# Mutating a minibinder against the CC chemokine SCYA108

A lone tyrosine stands out among the leucines in the N-terminal helix of the target, the CC chemokine SCYA108 from Epinephelus. The starting design, a helical minibinder of 84 residues, lay against this helix and reached a neighbouring patch of the protein. All structures and binding outcomes described here were predicted by computer, not measured.

Target sequence: MKTLVTLALLTLICYLRHSSGTAAVDAVTKDGCCPGVLQRKIPKGFVKDIVNIPNNCHPKAMVFTTVCDEKYCIDADWTWAQIRQEEFNTSKSDFNIHKCAKKGQNV

Starting binder: SPEEDEELRFKIEILREIAAKSSPQLAAVIRGQIRTVELLLAGRYRESREAAKRNLDSVNANPSFSEKLKQHVRALLEAVKLEN

That tyrosine, target Tyr15, lay beside binder helix 4, while binder helix 1 spanned the target helix and the patch from target Arg40 to Phe46. Each candidate was made from the best design so far, called the parent. Residues belong to the binder unless identified as the target's.

## S1Y, D5Q and E7L

The first candidate combined S1Y, D5Q and E7L, and its predicted binding was weaker. In the parent, the N-terminal Ser1 grazed target Lys2, while in helix 1 Asp5 formed a salt bridge with that lysine and Glu7 rested against target Phe46. The candidate could not be placed reliably, so its contacts were unknown. Removing the charge that paired with the lysine was one plausible cost.

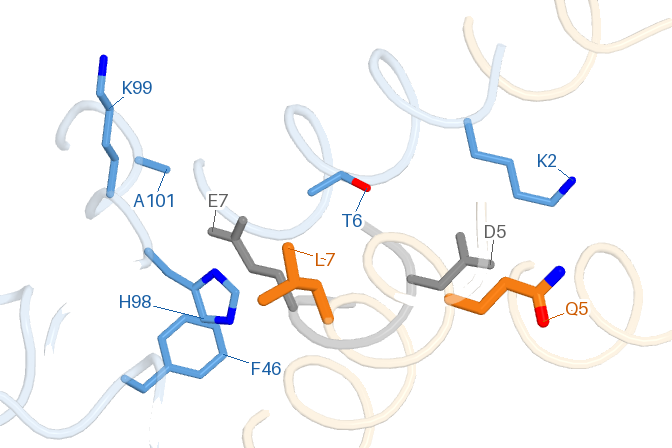
E7L and D5Q are shown with target residues including Lys2 and Phe46, with old side chains gray, new ones orange and the target's residues blue. Dashes in these pictures mark polar contacts in a single prediction; a bond that most other predictions lack is treated as absent in the text.

## V37G and H72L

Together, V37G and H72L left predicted binding about the same, and neither was kept. Val37 in helix 2 had touched target Leu9, whereas glycine, lacking a side chain, made no steady contact. In helix 4, Leu72 met target Thr11, Leu12 and Tyr15 just as histidine had. New contacts elsewhere, including a hydrogen bond from Glu4 to target Thr3, may have offset the losses.

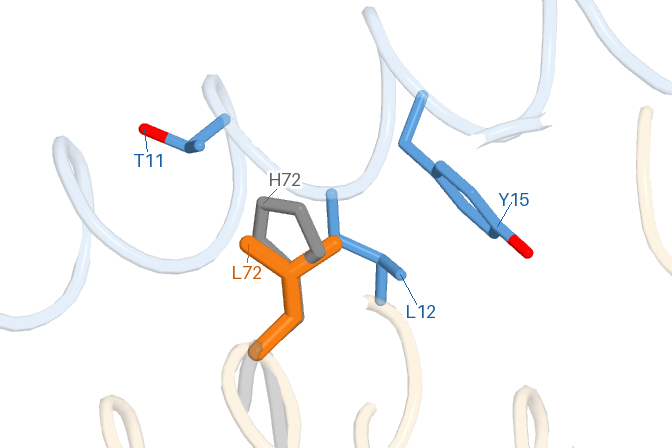
H72L appears beside target Thr11, Leu12 and Tyr15, with the old binder laid onto the new pose.

## E17F and Q33E

Predicted binding hardly changed with E17F and Q33E, so the parent stayed. Position 17 in helix 1 traded a salt bridge with target Arg40 for a nonpolar contact with target Leu38. Glu13, a helical turn away, took up the arginine and perhaps compensated. In helix 2, Glu33 lay against target Leu12 as glutamine had.

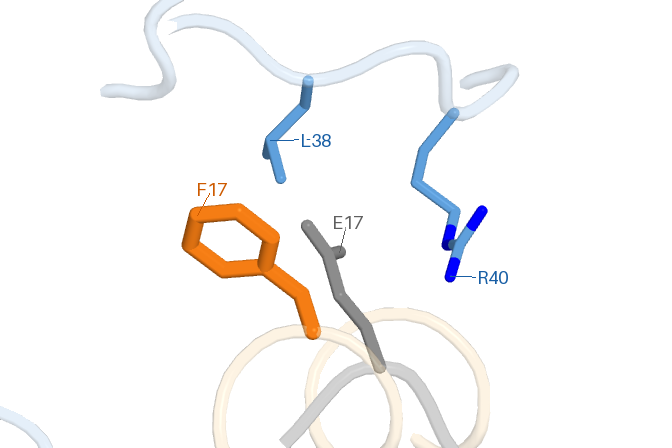
E17F is drawn with target Leu38 and Arg40.

## E7P and L8I

The mutations E7P and L8I gave stronger predicted binding, and this candidate became the parent. Pro7 gave up the contact with target Phe46. Leu8 had touched target Lys2, Val5 and Thr6, but Ile8 reached only the lysine. The binder shifted, and Phe10 lost target Arg40, Ile42 and Pro43. These losses did not explain the improvement, nor did proline's usual tendency to disturb a helix.

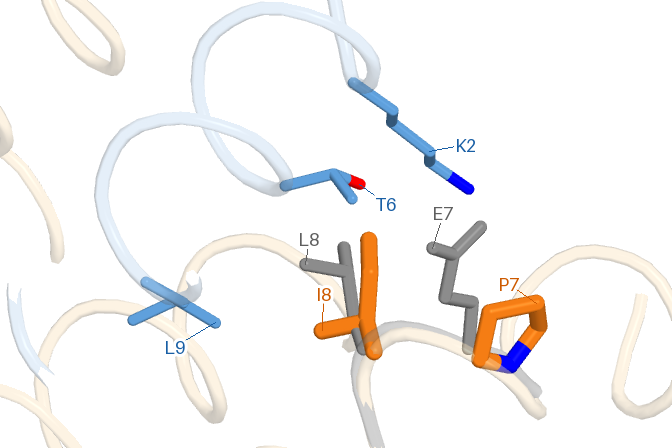
L8I and E7P are shown near target Lys2, Thr6 and Leu9, with the old binder overlaid on the new pose.

## E4K, P7E and K11Q

With E4K, P7E and K11Q, predicted binding grew stronger, and all three were carried forward alongside Ile8. Neither Glu4 nor Pro7 had held a steady contact. Now Lys4 touched target Thr3, and the restored Glu7 met target Thr6, Pro43 and Phe46 and hydrogen-bonded to target His98.

Lys11 had lain along target Thr6, Leu9, Leu10 and Ile13. Gln11 exchanged target Leu10 for Phe46 and added a hydrogen bond to the backbone of target Thr6. A neutral amide may suit this greasy surface better than a charge. However, the binder also moved, returning Phe10 to target Ile42 and Pro43, and no single mutation could be credited.

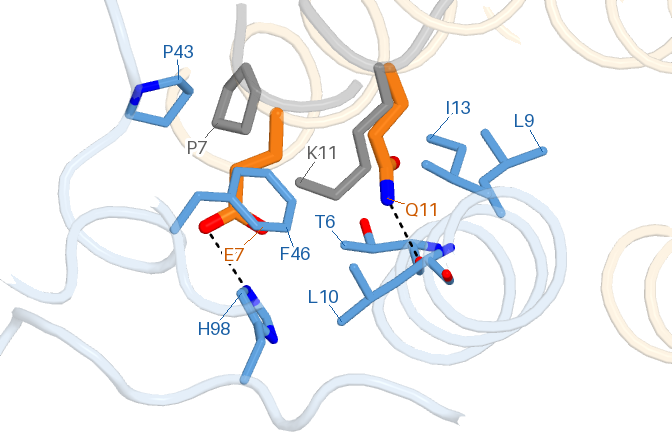
K11Q and P7E appear among target residues including Thr6, Phe46 and His98, with the old binder laid onto the new pose.

## F10M, Q11N and A75M

Combining F10M, Q11N and A75M weakened predicted binding. The Phe10 ring had nestled among target Arg40, Ile42, Pro43 and Phe46, but flexible methionine found no lasting partner. The shorter Asn11 kept target Leu9 and Ile13 and lost the backbone hydrogen bond. In helix 4, Met75 pressed against target Ala8, which alanine had only brushed. That gain apparently could not cover the losses along helix 1 as the binder shifted.

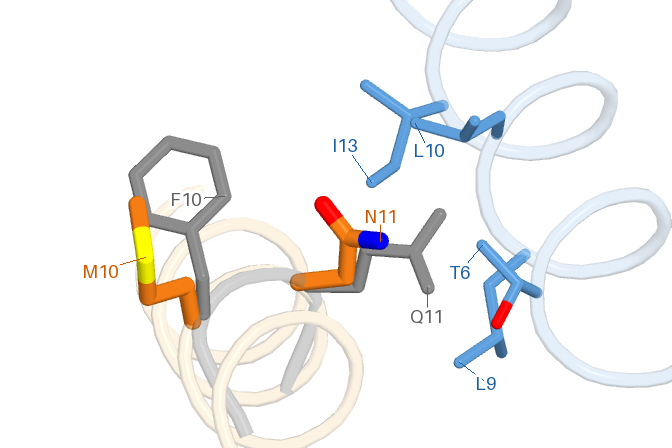
Q11N and F10M are shown with target Thr6, Leu9, Leu10 and Ile13, the old binder superimposed on the new pose.

## K4E, F10L and I18F

The candidate carrying K4E, F10L and I18F was predicted to bind more weakly. Lys4 had rested on target Thr3, while Glu4 only skimmed the target's N-terminus. Leu10 kept target Pro43 and gained Lys41 but lost target Arg40, Ile42 and Phe46, suggesting that it covered this patch less well than a flat ring. Phe18 touched target Leu16 and Arg17, as isoleucine had.

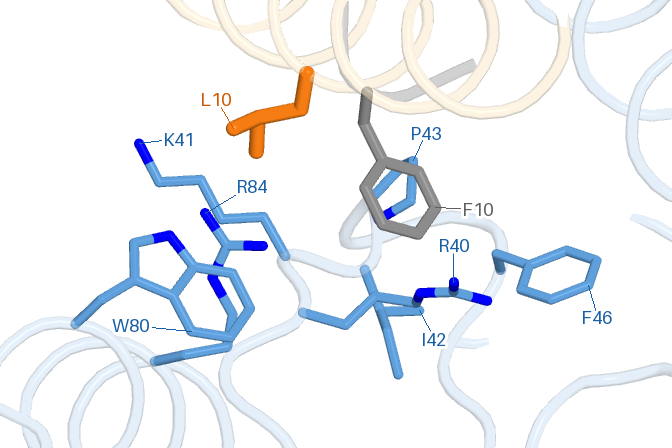
F10L is drawn with target residues including Arg40, Lys41, Ile42, Pro43 and Phe46.

## Q11Y and E17F

Weaker predicted binding followed Q11Y and E17F. Tyr11 spread over target Thr6, Leu9, Leu10, Ile13 and Pro43 but lacked glutamine's backbone hydrogen bond. Phe17 gave up the salt bridge and scarcely reached target Arg40. Because E17F had been tolerated earlier, suspicion fell on Q11Y, although both the parent and the accompanying mutation differed.

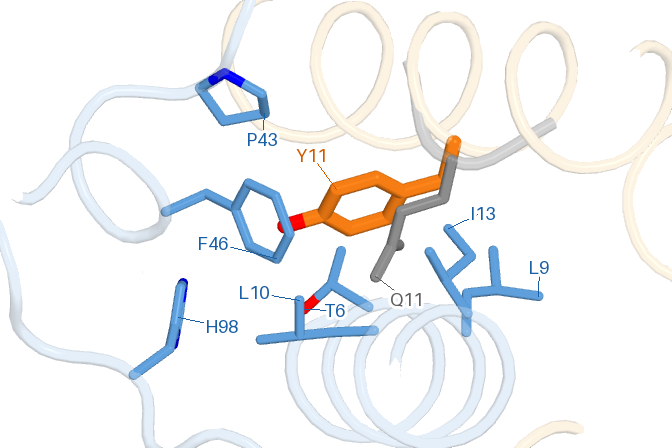
Q11Y is shown among target residues including Thr6, Leu9, Ile13 and Pro43.

## K4L and E7P

K4L paired with E7P made predicted binding weaker. Leu4 lost the contact with target Thr3, and Pro7 retained only target Phe46, without glutamate's hydrogen bond to target His98. Proline here had earlier been part of an improvement, so its effect probably depended on the surrounding residues and the binder's position.

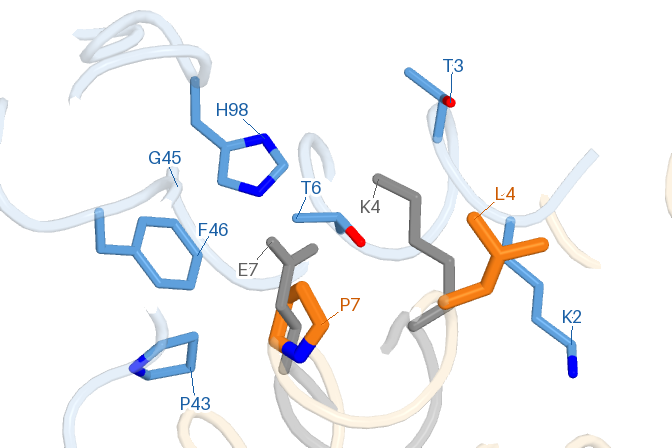
E7P and K4L appear with target residues including Thr3, Phe46 and His98.

## I30V

On its own, I30V left predicted binding essentially unchanged and was not adopted. Ile30 in helix 2 had leaned on target Leu16, which valine, one carbon smaller, only just reached. That particular contact therefore seemed to contribute little.

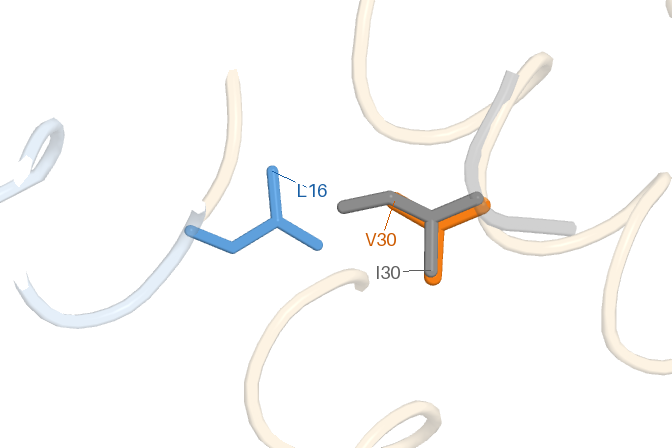
I30V is shown beside target Leu16.

## L15R and L40A

After L15R and L40A, predicted binding was far weaker. Leu15 in helix 1 had sat against target Leu12 and Ile13, and Leu40 in helix 2 against target Val5. No dependable arrangement of the new complex emerged. Arginine probably put a charge against a hydrophobic face with nothing to pair with, while alanine removed nonpolar bulk, but the two effects were not separated.

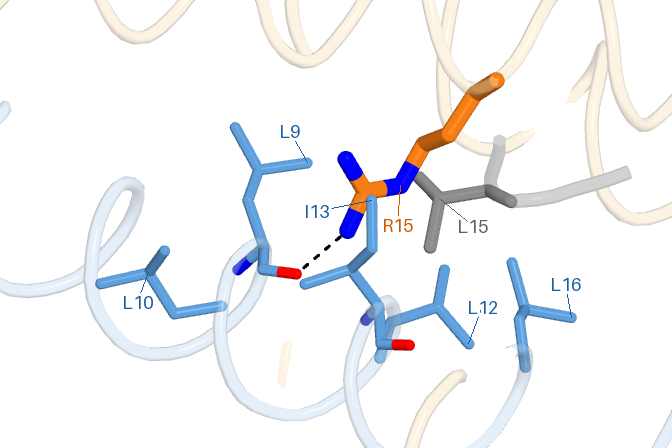
L15R is drawn with target Leu9, Leu10, Leu12, Ile13 and Leu16.

## F10K and A79K

Introducing two lysines, F10K and A79K, weakened predicted binding. Lys10 held none of the ring's contacts with target Arg40, Ile42, Pro43 and Phe46, and the arginine may have repelled it. In helix 4, Ala79 had touched target Leu4 and Val5, whereas Lys79 kept only the leucine. The binder moved, and Glu7 lost contacts too.

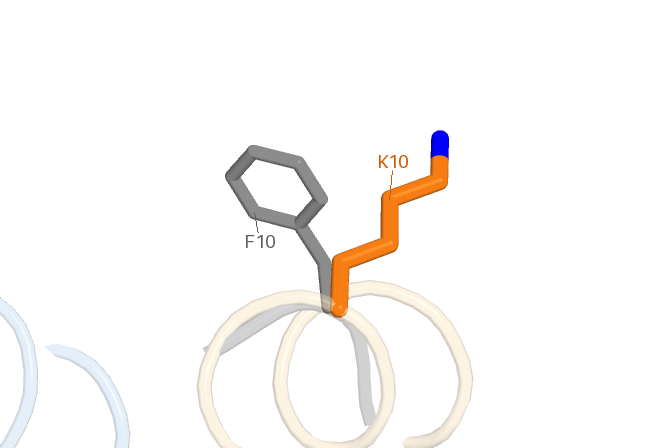
F10K is shown with the old binder laid onto the new pose and no target residue near enough to draw.

## E7L, E13N and E83Q

Predicted binding came out weaker for E7L, E13N and E83Q. Leu7 kept only target Thr6, and Asn13 lost the salt bridge to target Arg40. In helix 4, Gln83 hydrogen-bonded to the backbone of target Met1 instead of Lys2. Each mutation removed a negative charge, which may have been costly near the target's basic groups.

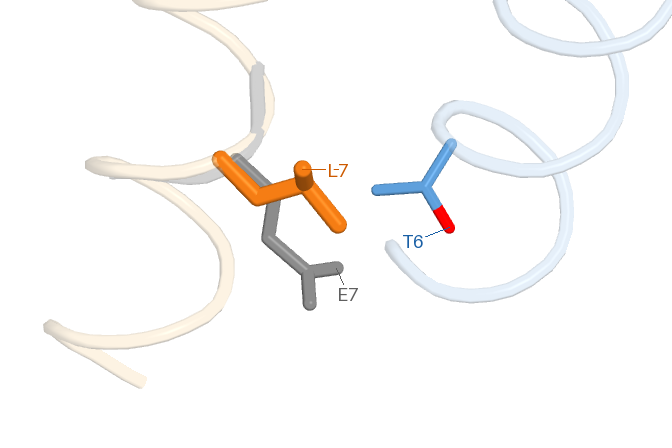
E7L appears beside target Thr6, with the old binder overlaid on the new pose.

## E7A, E17R and E83P

A candidate with E7A, E17R and E83P had weaker predicted binding. Ala7 lost all of glutamate's steady contacts, and Arg17 replaced a salt-bridge partner of target Arg40 with a like charge. Pro83 merely grazed target Met1 and lost the hydrogen bond to the backbone of target Lys2. The binder also shifted, drawing Phe10 off target Ile42 and Pro43, so several causes were plausible.

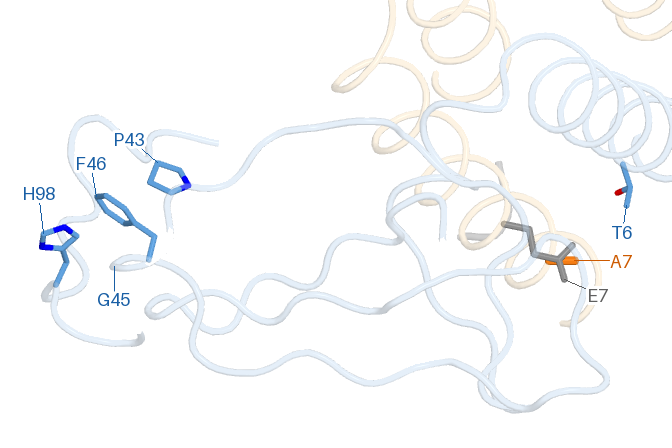
E7A is shown with target Thr6, Pro43, Gly45, Phe46 and His98.

## A79L

The single mutation A79L strengthened predicted binding and entered the parent. Leucine kept alanine's contacts with target Leu4 and Val5 and extended to target Met1, although Leu40 lost its contact with target Val5. A larger nonpolar side chain probably filled the space at the start of the target helix more fully. The lysine tried earlier had also offered length, but with a charge ill suited to these neighbours.

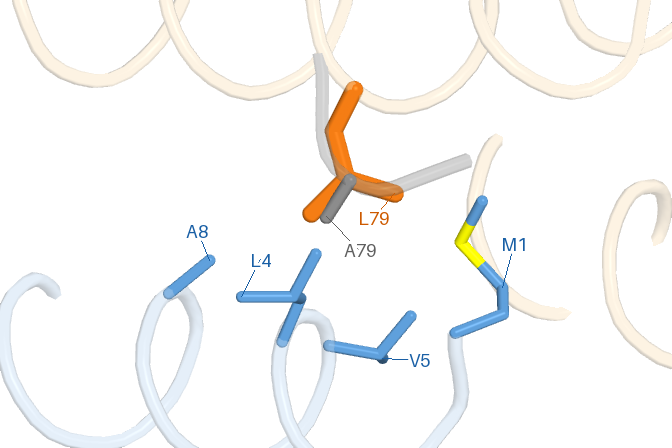
A79L is drawn with target Met1, Leu4, Val5 and Ala8.

## I8Y and E17D

Relative to this new parent, I8Y and E17D yielded weaker predicted binding. Tyr8 kept target Lys2 and Val5, added target Thr6 and hydrogen-bonded to the lysine's backbone. Asp17 preserved the salt bridge with target Arg40. These local contacts did not explain the result, but Lys4 lost target Thr3 and Leu79 lost target Met1, so the bulky ring may have disturbed the nearby fit.

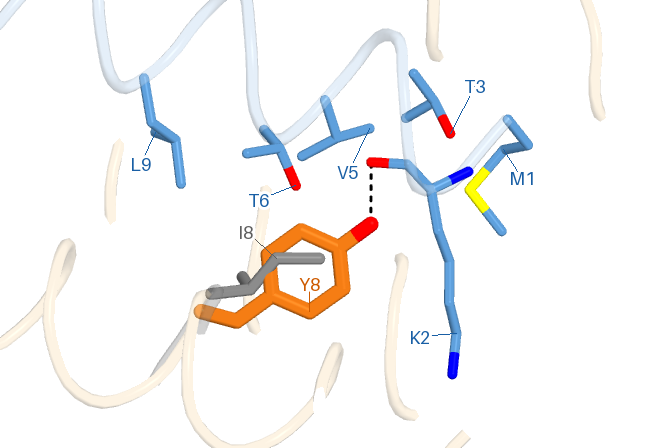
I8Y appears among target residues including Met1, Lys2, Val5 and Thr6.

## E6V and H72M

With E6V and H72M, binding was predicted to be weaker. Val6 in helix 1 touched target Pro43 as glutamate had, and Met72 kept histidine's contacts with target Thr11, Leu12 and Tyr15. The contacts thus offered no explanation, though valine's low preference for helices may have mattered.

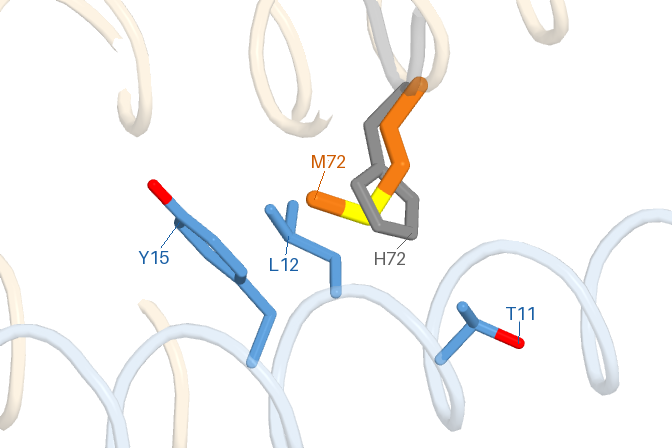
H72M is shown against target Thr11, Leu12 and Tyr15.

## I18H and H72L

I18H together with H72L made predicted binding stronger, and both were kept. Ile18 in helix 1 had touched target Leu16 and Arg17. His18 retained the leucine and hydrogen-bonded to target Glu70, on a strand beside the hydrophobic helix. Leu72 kept target Thr11, Leu12 and Tyr15, and Leu15 regained target Leu9. The new hydrogen bond was an attractive explanation, since H72L had earlier appeared in a neutral candidate, but neither mutation was tested alone.

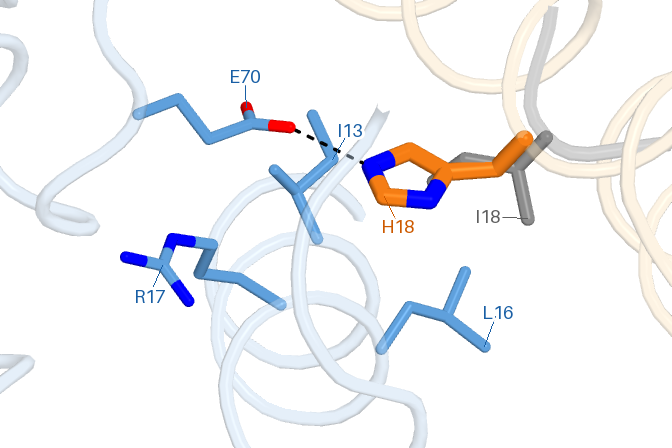
I18H is drawn with target Ile13, Leu16, Arg17 and Glu70.

## The final design: E4K, L8I, K11Q, I18H, H72L and A79L

That last candidate was the best overall, with far stronger predicted binding than the starting design and a confidently modelled interface.

Final binder: SPEKDEEIRFQIEILREHAAKSSPQLAAVIRGQIRTVELLLAGRYRESREAAKRNLDSVNANPSFSEKLKQLVRALLELVKLEN

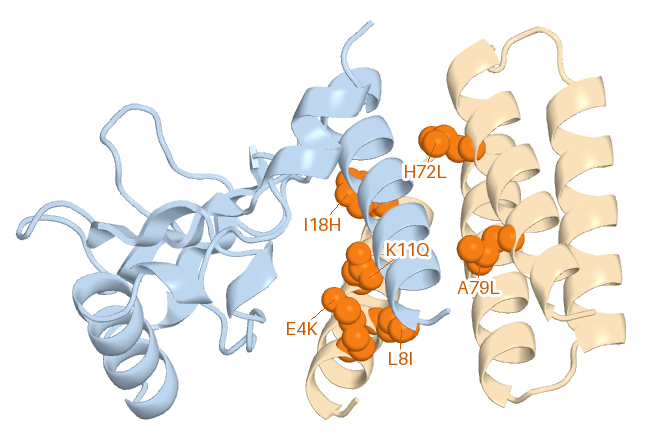
The whole final complex is shown with the target pale blue, the binder pale orange and the side chains that differ from the start as orange spheres.

## What this target wants from a binder

The predictions favored a nonpolar face along the target helix: Leu15 against target Leu9, Leu12 and Ile13, Leu72 beside target Tyr15, and Leu79 against target Leu4 and Val5. Only A79L was isolated as an improvement, so the other preferences were inferred from combined mutations. An aromatic ring appeared to suit position 10, facing target Arg40, Ile42, Pro43 and Phe46, since candidates with methionine, leucine or lysine there all fared worse.

Around this core, the predictions favored polar groups with specific partners: Gln11 for the backbone of target Thr6, His18 for target Glu70, Asp5 for target Lys2, and Glu13 and Glu17 for target Arg40. Once Gln11 was present, glutamate also seemed preferable at position 7, although its hydrogen bond to target His98 was absent from the final complex.

The changes to avoid, by these predictions, were putting positive charge at positions 10, 15 or 79, shortening or enlarging Gln11, and stripping several interface glutamates at once. Added bulk was most clearly favored where a small nonpolar side chain could grow against nonpolar target residues.